Shaping an antibody against a CENP-V/GFA domain protein

A tyrosine on a strand of the target, next to a proline-rich loop, offers a binder both a ring to lie against and polar atoms for hydrogen bonds. Acidic residues and lysines occupy other parts of the site. The target is a CENP-V/GFA domain-containing protein from Gammaproteobacteria, possibly one domain of it, and the binder is an antibody Fv.

Target: MRYIGSCHCQKIKFACEFELKQPTICNCSYCTKRHTILHIVDEIKIYEGKKDLTSYTFNKMKGVHHFCKHCGIFIYSIPPEPIYPYAISLCTLDKCDWEHLPLFHFEGRSL

Starting design: VH: EVQLVESGGGLVQPGGSLRLSCAASGFFISYFIIHWVRQAPGKGLEWVAAISLSSGKTYYADSVKGRFTISADTSKNTAYLQMNSLRAEDTAVYYCSRLTPQTGQHVWGQGTLVTVSS VL: DIQMTQSPSSLSASVGDRVTITCRASQDIYEYLAWYQQKPGKAPKLLIYSADDLASGVPSRFSGSRSGTDFTLTISSLQPEDFATYYCQQNDDKPRTFGQGTKVEIK

Predicted starting complex, target first:
Amino acid sequence: MRYIGSCHCQKIKFACEFELKQPTICNCSYCTKRHTILHIVDEIKIYEGKKDLTSYTFNKMKGVHHFCKHCGIFIYSIPPEPIYPYAISLCTLDKCDWEHLPLFHFEGRSL
Amino acid sequence: EVQLVESGGGLVQPGGSLRLSCAASGFFISYFIIHWVRQAPGKGLEWVAAISLSSGKTYYADSVKGRFTISADTSKNTAYLQMNSLRAEDTAVYYCSRLTPQTGQHVWGQGTLVTVSS
Amino acid sequence: DIQMTQSPSSLSASVGDRVTITCRASQDIYEYLAWYQQKPGKAPKLLIYSADDLASGVPSRFSGSRSGTDFTLTISSLQPEDFATYYCQQNDDKPRTFGQGTKVEIK
């Protein structure tokens, strides 16, 4: 299914296409503070506001987390190892019914 | 190590069929879009087909629609290109690739030659 | 389908020259353009992704730029190993169309 998403201030708008299967929550030191629901996707298209994205890295520059520099909303991340290309925030997607699926709990603090 | 290895190329008569394989190692194809790209002798690169297992969608160039079918077997971590009703203009080296536009982590196989000739 | 018009089709240059290759997209593709180098008998090698991001291990003499739907690959000081054919590819939509290629010959 194709989904459209945006940040709170609407400066960033994006699309992705995937089958919603495994909403994921991570307990790493960053994710416990930002609190979002993640999903792996193979492609993300930013069609507005790419210049309004900024990034954060930690843990010796592993993984890159992209968020809106104006309103602070997390959009997507690129993992440090290329096991998958992107993880997106399901919370930013319009009409995405992830709340009716079981959450997968990823042990990110073991990293 | 991340690798893609194509196989299944060869000589075939017009109207014949071949199935190409693209075996992946070092990553799972279920998380990526896998592409087939071909290059006729002395010619440029032409995109042929793609499969997204995460969306369940397949995509084809107009030149191959209805004749070629892309598929995958996740248990073997392998993508396939079934080529039917082959024509002389399908003669090319066929590459499989993993393309991720924002990450710079593009992976190409070495290619497999398909020759369609009487 | 998105058409990619690449120019020139070929060029000859000397070691040390600045070389510029251009691609124009038939519609807005944002920054979703890659540049590849291909040597005879080899698979394409990624040089630039997202219009201006240098791929890992690629020498800094290679650079990319974007102005609207016009994209440029620049080699600031041509080296003997840069003899190759160069392709742009748009990555905004499927089919992922390529330019026709530019053969760079070293004098």

No binder here has been made or assayed, so all structures and binding effects are computed predictions. H: and L: mark the antibody's heavy and light chains, each numbered sequentially, and unprefixed residues belong to the target.

Trial 1 applies H:p.Thr103Ile + L:p.Tyr32Phe + L:p.Asn91Ser to the starting design. H:Thr103, in CDR-H3, rests on Ile78 and Tyr86, L:Tyr32 hydrogen-bonds to the Ile46 backbone, and L:Asn91 has no stable contact. The predicted effect is positive, making this the running best. H:Ile103 also reaches Pro85, L:Phe32 lies along Lys45, Ile46 and Tyr47, and the L:Ser91 backbone bonds to Lys45. Better nonpolar packing may outweigh the loss of a salt bridge from L:Asp92 to Lys45.

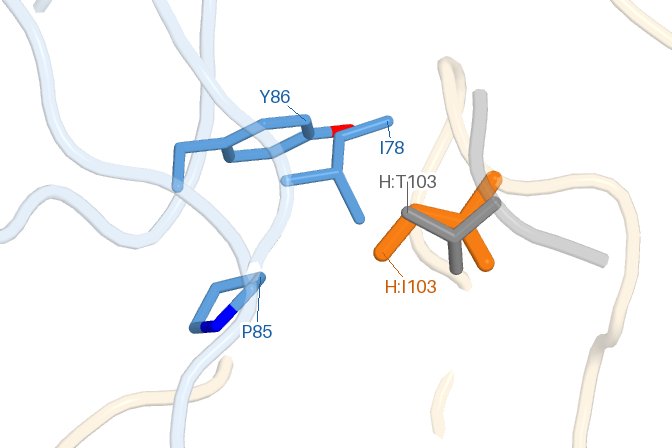
H:p.Thr103Ile beside Ile78, Pro85 and Tyr86, with the old side chain gray, the new one orange and target residues blue. In every panel, a dashed line is a polar contact in that particular model; a bond that most other predictions lack is treated as absent in the text.

Trial 2 makes H:p.Ile33Arg + H:p.Gln102Glu. H:Ile33 sits against Asp42 and Glu43, while H:Gln102 meets Tyr86 through packing and a backbone hydrogen bond. The predicted effect is neutral, and the running best stands. H:Glu102 preserves those contacts and H:Arg33 bridges to both acids, but L:Lys94 loses Glu43, so the gain and loss may cancel.

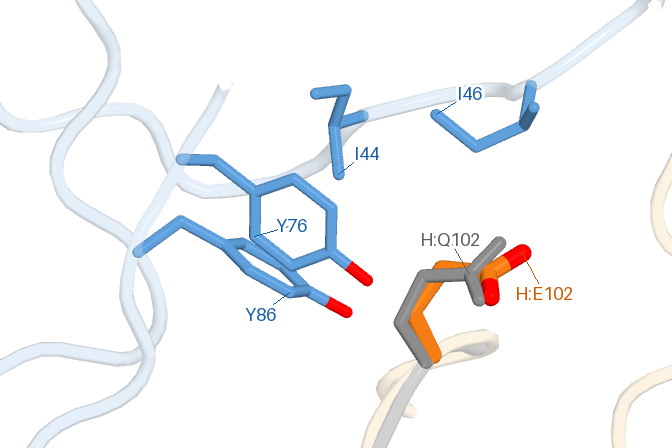
H:p.Gln102Glu with Ile44, Ile46, Tyr76 and Tyr86.

Trial 3 combines H:p.Ile103Leu + L:p.Tyr30Gly + L:p.Ser91Asn. The outgoing residues touch Ile78, Pro85 and Tyr86 (H:Ile103), Tyr47 (L:Tyr30) and Lys45 (L:Ser91). The set has a negative predicted effect and is dropped. Leucine keeps isoleucine's partners, whereas both light-chain positions lose hold of the target, making them the likelier cause.

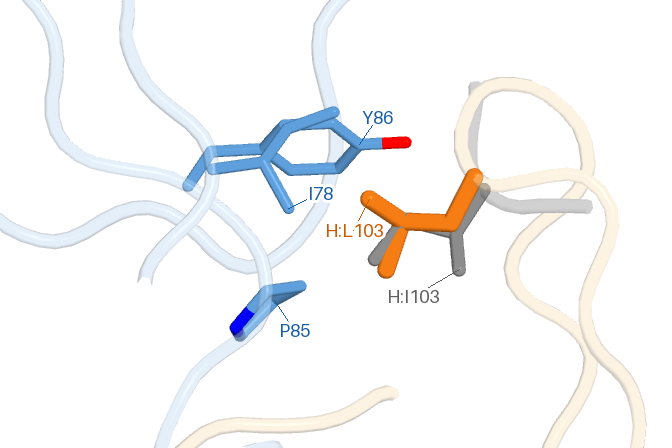
H:p.Ile103Leu among Ile78, Pro85 and Tyr86.

Trial 4 brings H:p.Phe32Met + H:p.Ile103Met + L:p.Tyr30Lys. H:Phe32 covers the loop from Pro82 to Pro85, H:Ile103 adjoins it, and L:Tyr30 leans on Tyr47. Here the predicted effect is strongly negative. H:Met32 retains only Tyr84 and Pro85, H:Met103 only Ile78, and L:Lys30 merely grazes Tyr47. Flexible chains probably cover these surfaces less well than rings or compact branches.

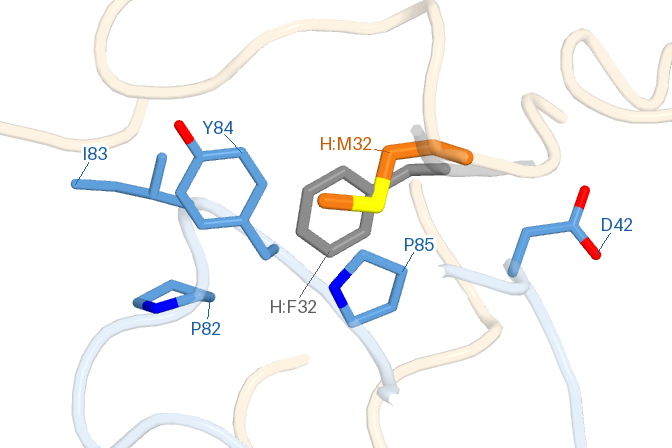
H:p.Phe32Met with Asp42 and the loop from Pro82 to Pro85.

Trial 5 introduces H:p.Ser52Gly + H:p.Thr100Ile + L:p.Tyr30Leu. H:Ser52 hydrogen-bonds to Asp42, H:Thr100 touches Tyr86, and L:Tyr30 meets Tyr47. A large negative effect is predicted. H:Ile100 adds Pro85 and L:Leu30 still reaches Tyr47, but glycine has no hydroxyl for Asp42, and contacts with Pro82 and Ile83 slip elsewhere. Any of the substitutions could contribute.

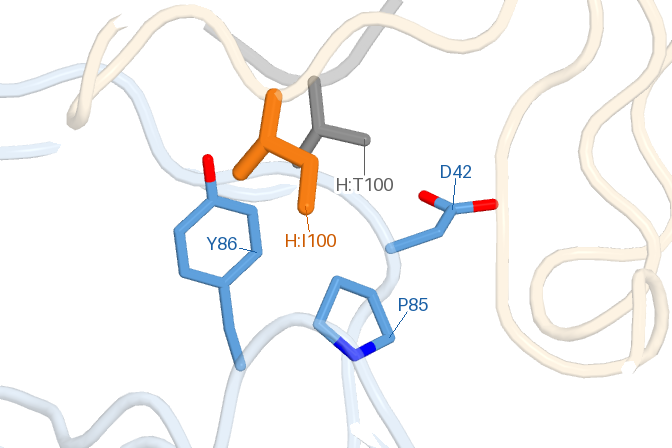
H:p.Thr100Ile near Asp42, Pro85 and Tyr86.

Trial 6 alters CDR-L3 with L:p.Ser91Gly + L:p.Arg96Asn. The L:Ser91 backbone bonds to Lys45, and L:Arg96 pairs with Glu43 while lying close to the like-charged Lys45. The predicted effect is negligible, so neither is kept. Both bonds disappear, but so does the repulsion, which may offset them.

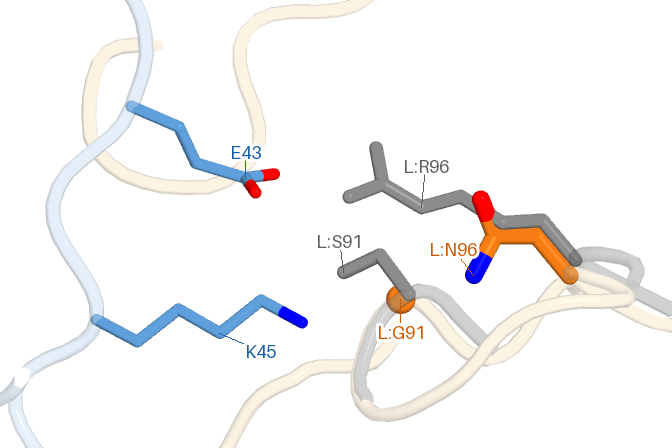
L:p.Ser91Gly + L:p.Arg96Asn opposite Glu43 and Lys45.

Trial 7 pairs H:p.Ser55Leu + H:p.Pro101Asp. H:Ser55, in CDR-H2, rests on Glu17, and H:Pro101 on Glu43. With a positive predicted effect, the pair joins the running best. H:Leu55 extends to Phe18, and the H:Asp101 backbone bonds to Tyr86. Unlike proline, aspartate has a backbone NH to donate. These gains may compensate for placing an acid near Glu43.

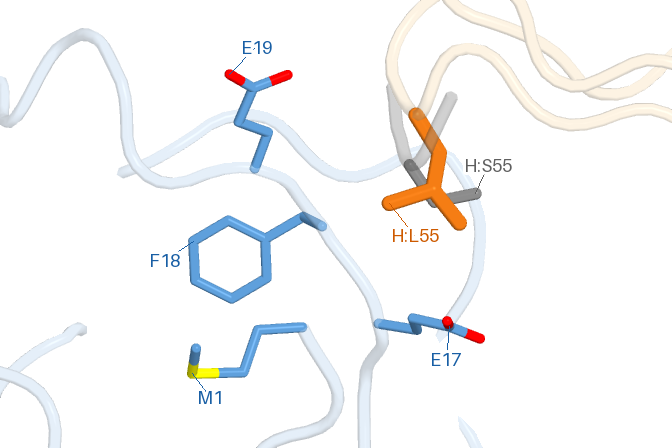
H:p.Ser55Leu with Met1, Glu17, Phe18 and Glu19.

Trial 8 makes L:p.Tyr30Asp + L:p.Arg96Ser. L:Tyr30 lies against Tyr47, while L:Arg96 now only brushes Glu43. The predicted effect proves strongly negative. L:Asp30 still touches Tyr47, and L:Ser96 makes no lasting contact. Since the arginine appears to contribute little, exchanging an aromatic ring for a small charged group is the likelier cost.

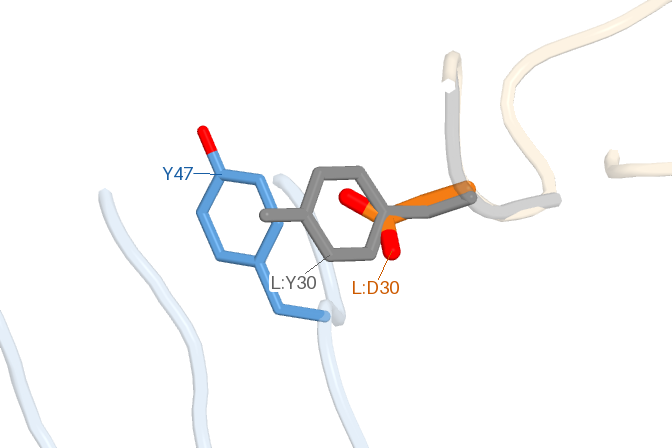
L:p.Tyr30Asp against Tyr47.

Trial 9 applies H:p.Asp101Glu + L:p.Tyr30Arg. H:Asp101 sits near Glu43 and bonds to Tyr86 through its backbone, and L:Tyr30 again contacts Tyr47. The predicted effect is negative. The longer H:Glu101 presses on the like-charged Glu43, and neighboring H:Gln102 loses its bond to Tyr86. L:Arg30 reaches Tyr47, yet every trial replacing this tyrosine fares worse, suggesting that the ring matters, although it is never changed alone.

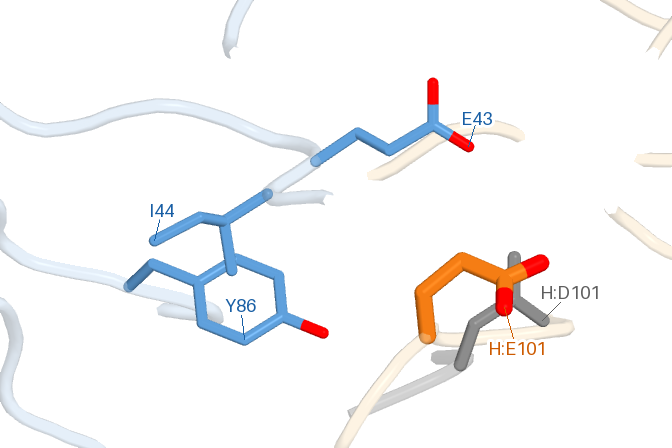
H:p.Asp101Glu with Glu43, Ile44 and Tyr86.

Trial 10 combines H:p.Thr100Gly + L:p.Phe32Ser + L:p.Asp53Leu. H:Thr100 skims Pro85 and Tyr86, L:Phe32 spans Lys45 to Tyr47, and L:Asp53 forms a salt bridge with Lys50. The prediction is a strongly negative effect. Glycine and serine fall out of contact, leucine cannot pair with Lys50, and H:Gln102 leaves Tyr86. Uncovering the strand beneath L:Phe32 is plausibly much of the cost.

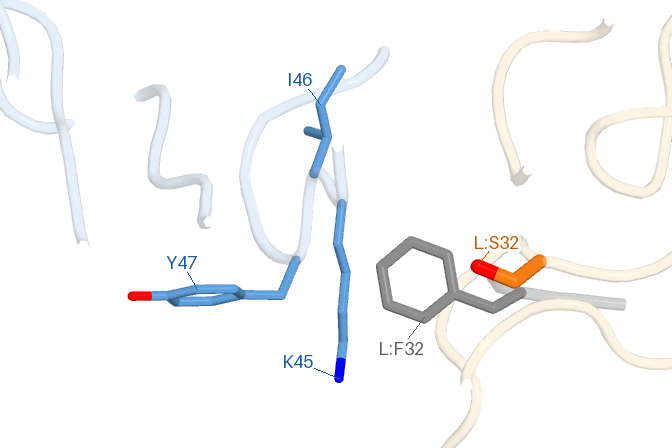
L:p.Phe32Ser over Lys45, Ile46 and Tyr47.

Trial 11 introduces L:p.Asp52Ser + L:p.Ser91Gly. L:Asp52, in CDR-L2, pairs with Lys50, and the L:Ser91 backbone with Lys45. This time the predicted effect is negative. L:Gly91 keeps the backbone bond, but L:Ser52 hardly reaches Lys50. Because the same glycine appears in neutral trial 6, the lost charge is the stronger suspect.

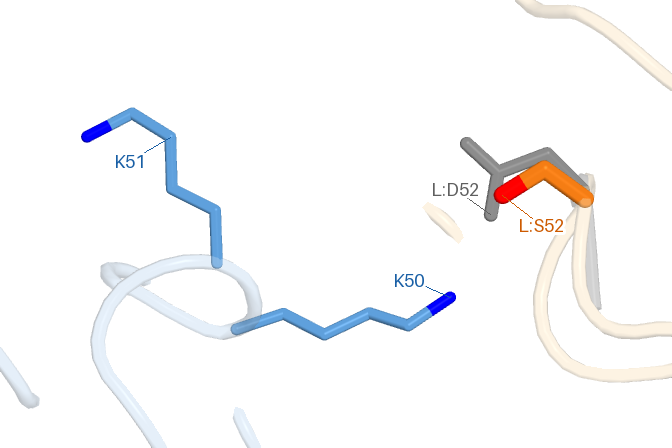
L:p.Asp52Ser facing Lys50 and Lys51.

Trial 12 makes H:p.Thr100Leu + L:p.Glu31Asp + L:p.Arg96Tyr. H:Thr100 lightly touches Pro85 and Tyr86, L:Glu31 bridges to Lys50, and L:Arg96 grazes Glu43. The predicted effect is about nil, leaving the running best in place. H:Leu100 settles on Pro85 as H:Ile103 leaves it, and L:Tyr96 hydrogen-bonds to Glu43 and Lys45. The shorter L:Asp31 loses the salt bridge, perhaps balancing those gains.

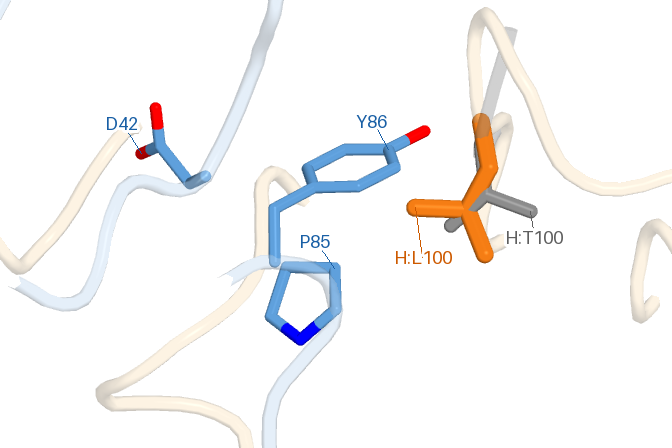
H:p.Thr100Leu near Asp42, Pro85 and Tyr86.

Trial 13 applies H:p.Ser30Lys + H:p.Thr100Leu + L:p.Glu31Asp. H:Ser30 has no regular target partner, H:Thr100 skims Pro85 and Tyr86, and L:Glu31 pairs with Lys50. The predicted effect is positive, and all three enter the running best. H:Leu100 now nestles against Pro82 and Tyr86, L:Asp31 scarcely touches Lys50, and H:Lys30 stays out of contact. Leucine's placement may help, but the contacts do not clearly explain the difference from trial 12.

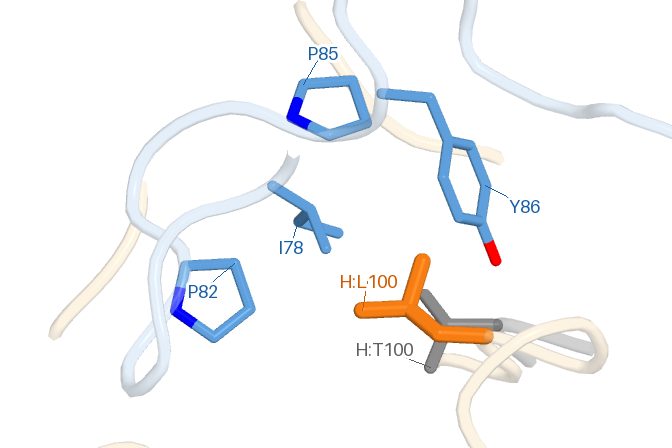
H:p.Thr100Leu with Ile78, Pro82, Pro85 and Tyr86.

Trial 14 brings H:p.Gly26Pro + H:p.Tyr31Met + L:p.Asp53Ala. H:Gly26 brushes Ile83, H:Tyr31 rests on Tyr84 and Pro85, and L:Asp53 bridges to Lys50. The predicted effect is neutral, and the set is not kept. H:Pro26 meets Ile83, H:Met31 retains the tyrosine's partners, and L:Ala53 loses Lys50. That salt bridge may be dispensable, or the new packing may mask its loss.

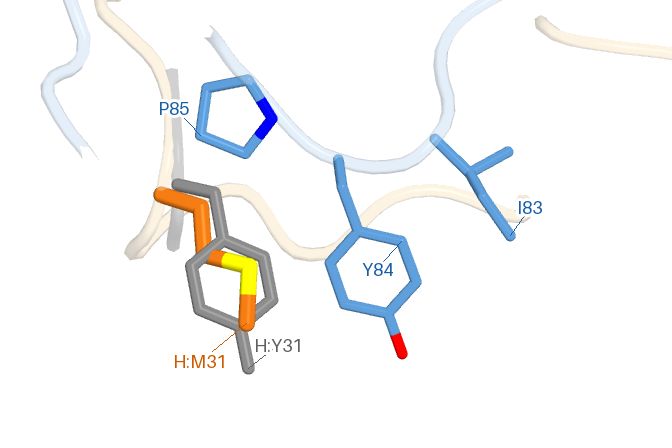
H:p.Tyr31Met beside Ile83, Tyr84 and Pro85.

Trial 15 combines H:p.Ser54Phe + L:p.Asp53Val + L:p.Asp92Glu. H:Ser54 hydrogen-bonds to Asp42, L:Asp53 pairs with Lys50, and the L:Asp92 backbone bonds to Lys45. A negative predicted effect rules the set out. H:Phe54 lies on Ile40, Val41 and Asp42, L:Val53 loses Lys50, and L:Glu92 adds a bond to Tyr47. As trial 14 tolerates losing L:Asp53, covering Asp42 with a nonpolar ring in place of a hydroxyl is a plausible cause.

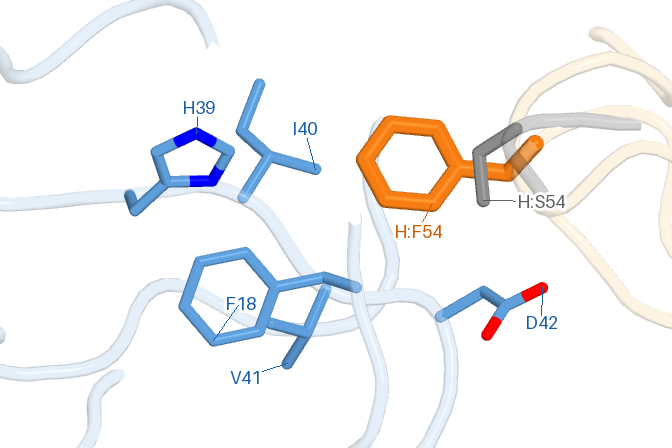
H:p.Ser54Phe with Phe18, His39, Ile40, Val41 and Asp42.

The best design overall comes from trial 13 and carries the substitutions of trials 1, 7 and 13. Its modelled interface is confident, and its predicted binding is far better than that of the starting design.

Final design: VH: EVQLVESGGGLVQPGGSLRLSCAASGFFIKYFIIHWVRQAPGKGLEWVAAISLSLGKTYYADSVKGRFTISADTSKNTAYLQMNSLRAEDTAVYYCSRLLDQIGQHVWGQGTLVTVSS VL: DIQMTQSPSSLSASVGDRVTITCRASQDIYDFLAWYQQKPGKAPKLLIYSADDLASGVPSRFSGSRSGTDFTLTISSLQPEDFATYYCQQSDDKPRTFGQGTKVEIK

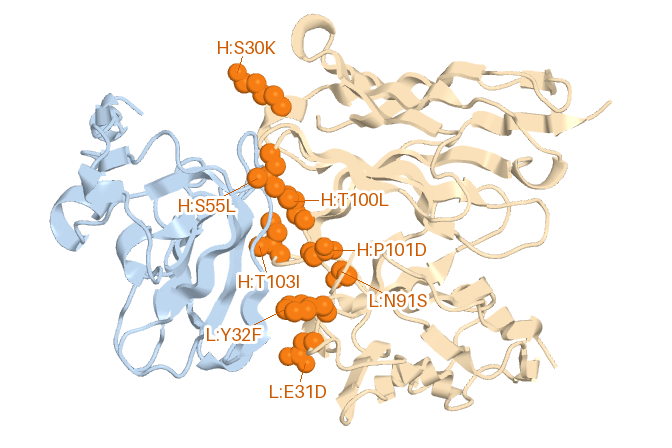
The final complex, with the target pale blue, the binder pale orange and side chains that differ from the start as orange spheres.

The predictions favor nonpolar cover for Ile78, Tyr86 and the loop from Pro82 to Pro85, supplied by H:Phe32, H:Leu100 and H:Ile103, with H:Gln102 packing on Tyr86 and bonding to it through the backbone. They also favor aromatic rings at L:30 and L:32 over the strand from Lys45 to Tyr47, and accommodate leucine at H:55 beside Phe18. Among polar contacts, they favor small hydroxyl side chains at H:52 and H:54 for Asp42, and an acid at L:52 for Lys50 and Lys51.

Changes to avoid include replacing the rings at H:32, L:30 or L:32 with small or flexible side chains, removing the hydroxyls beside Asp42, and lengthening the acid at H:101 toward Glu43. Extra salt bridges bring no automatic predicted gain. Since every trial changes several residues, each of these preferences remains an inference.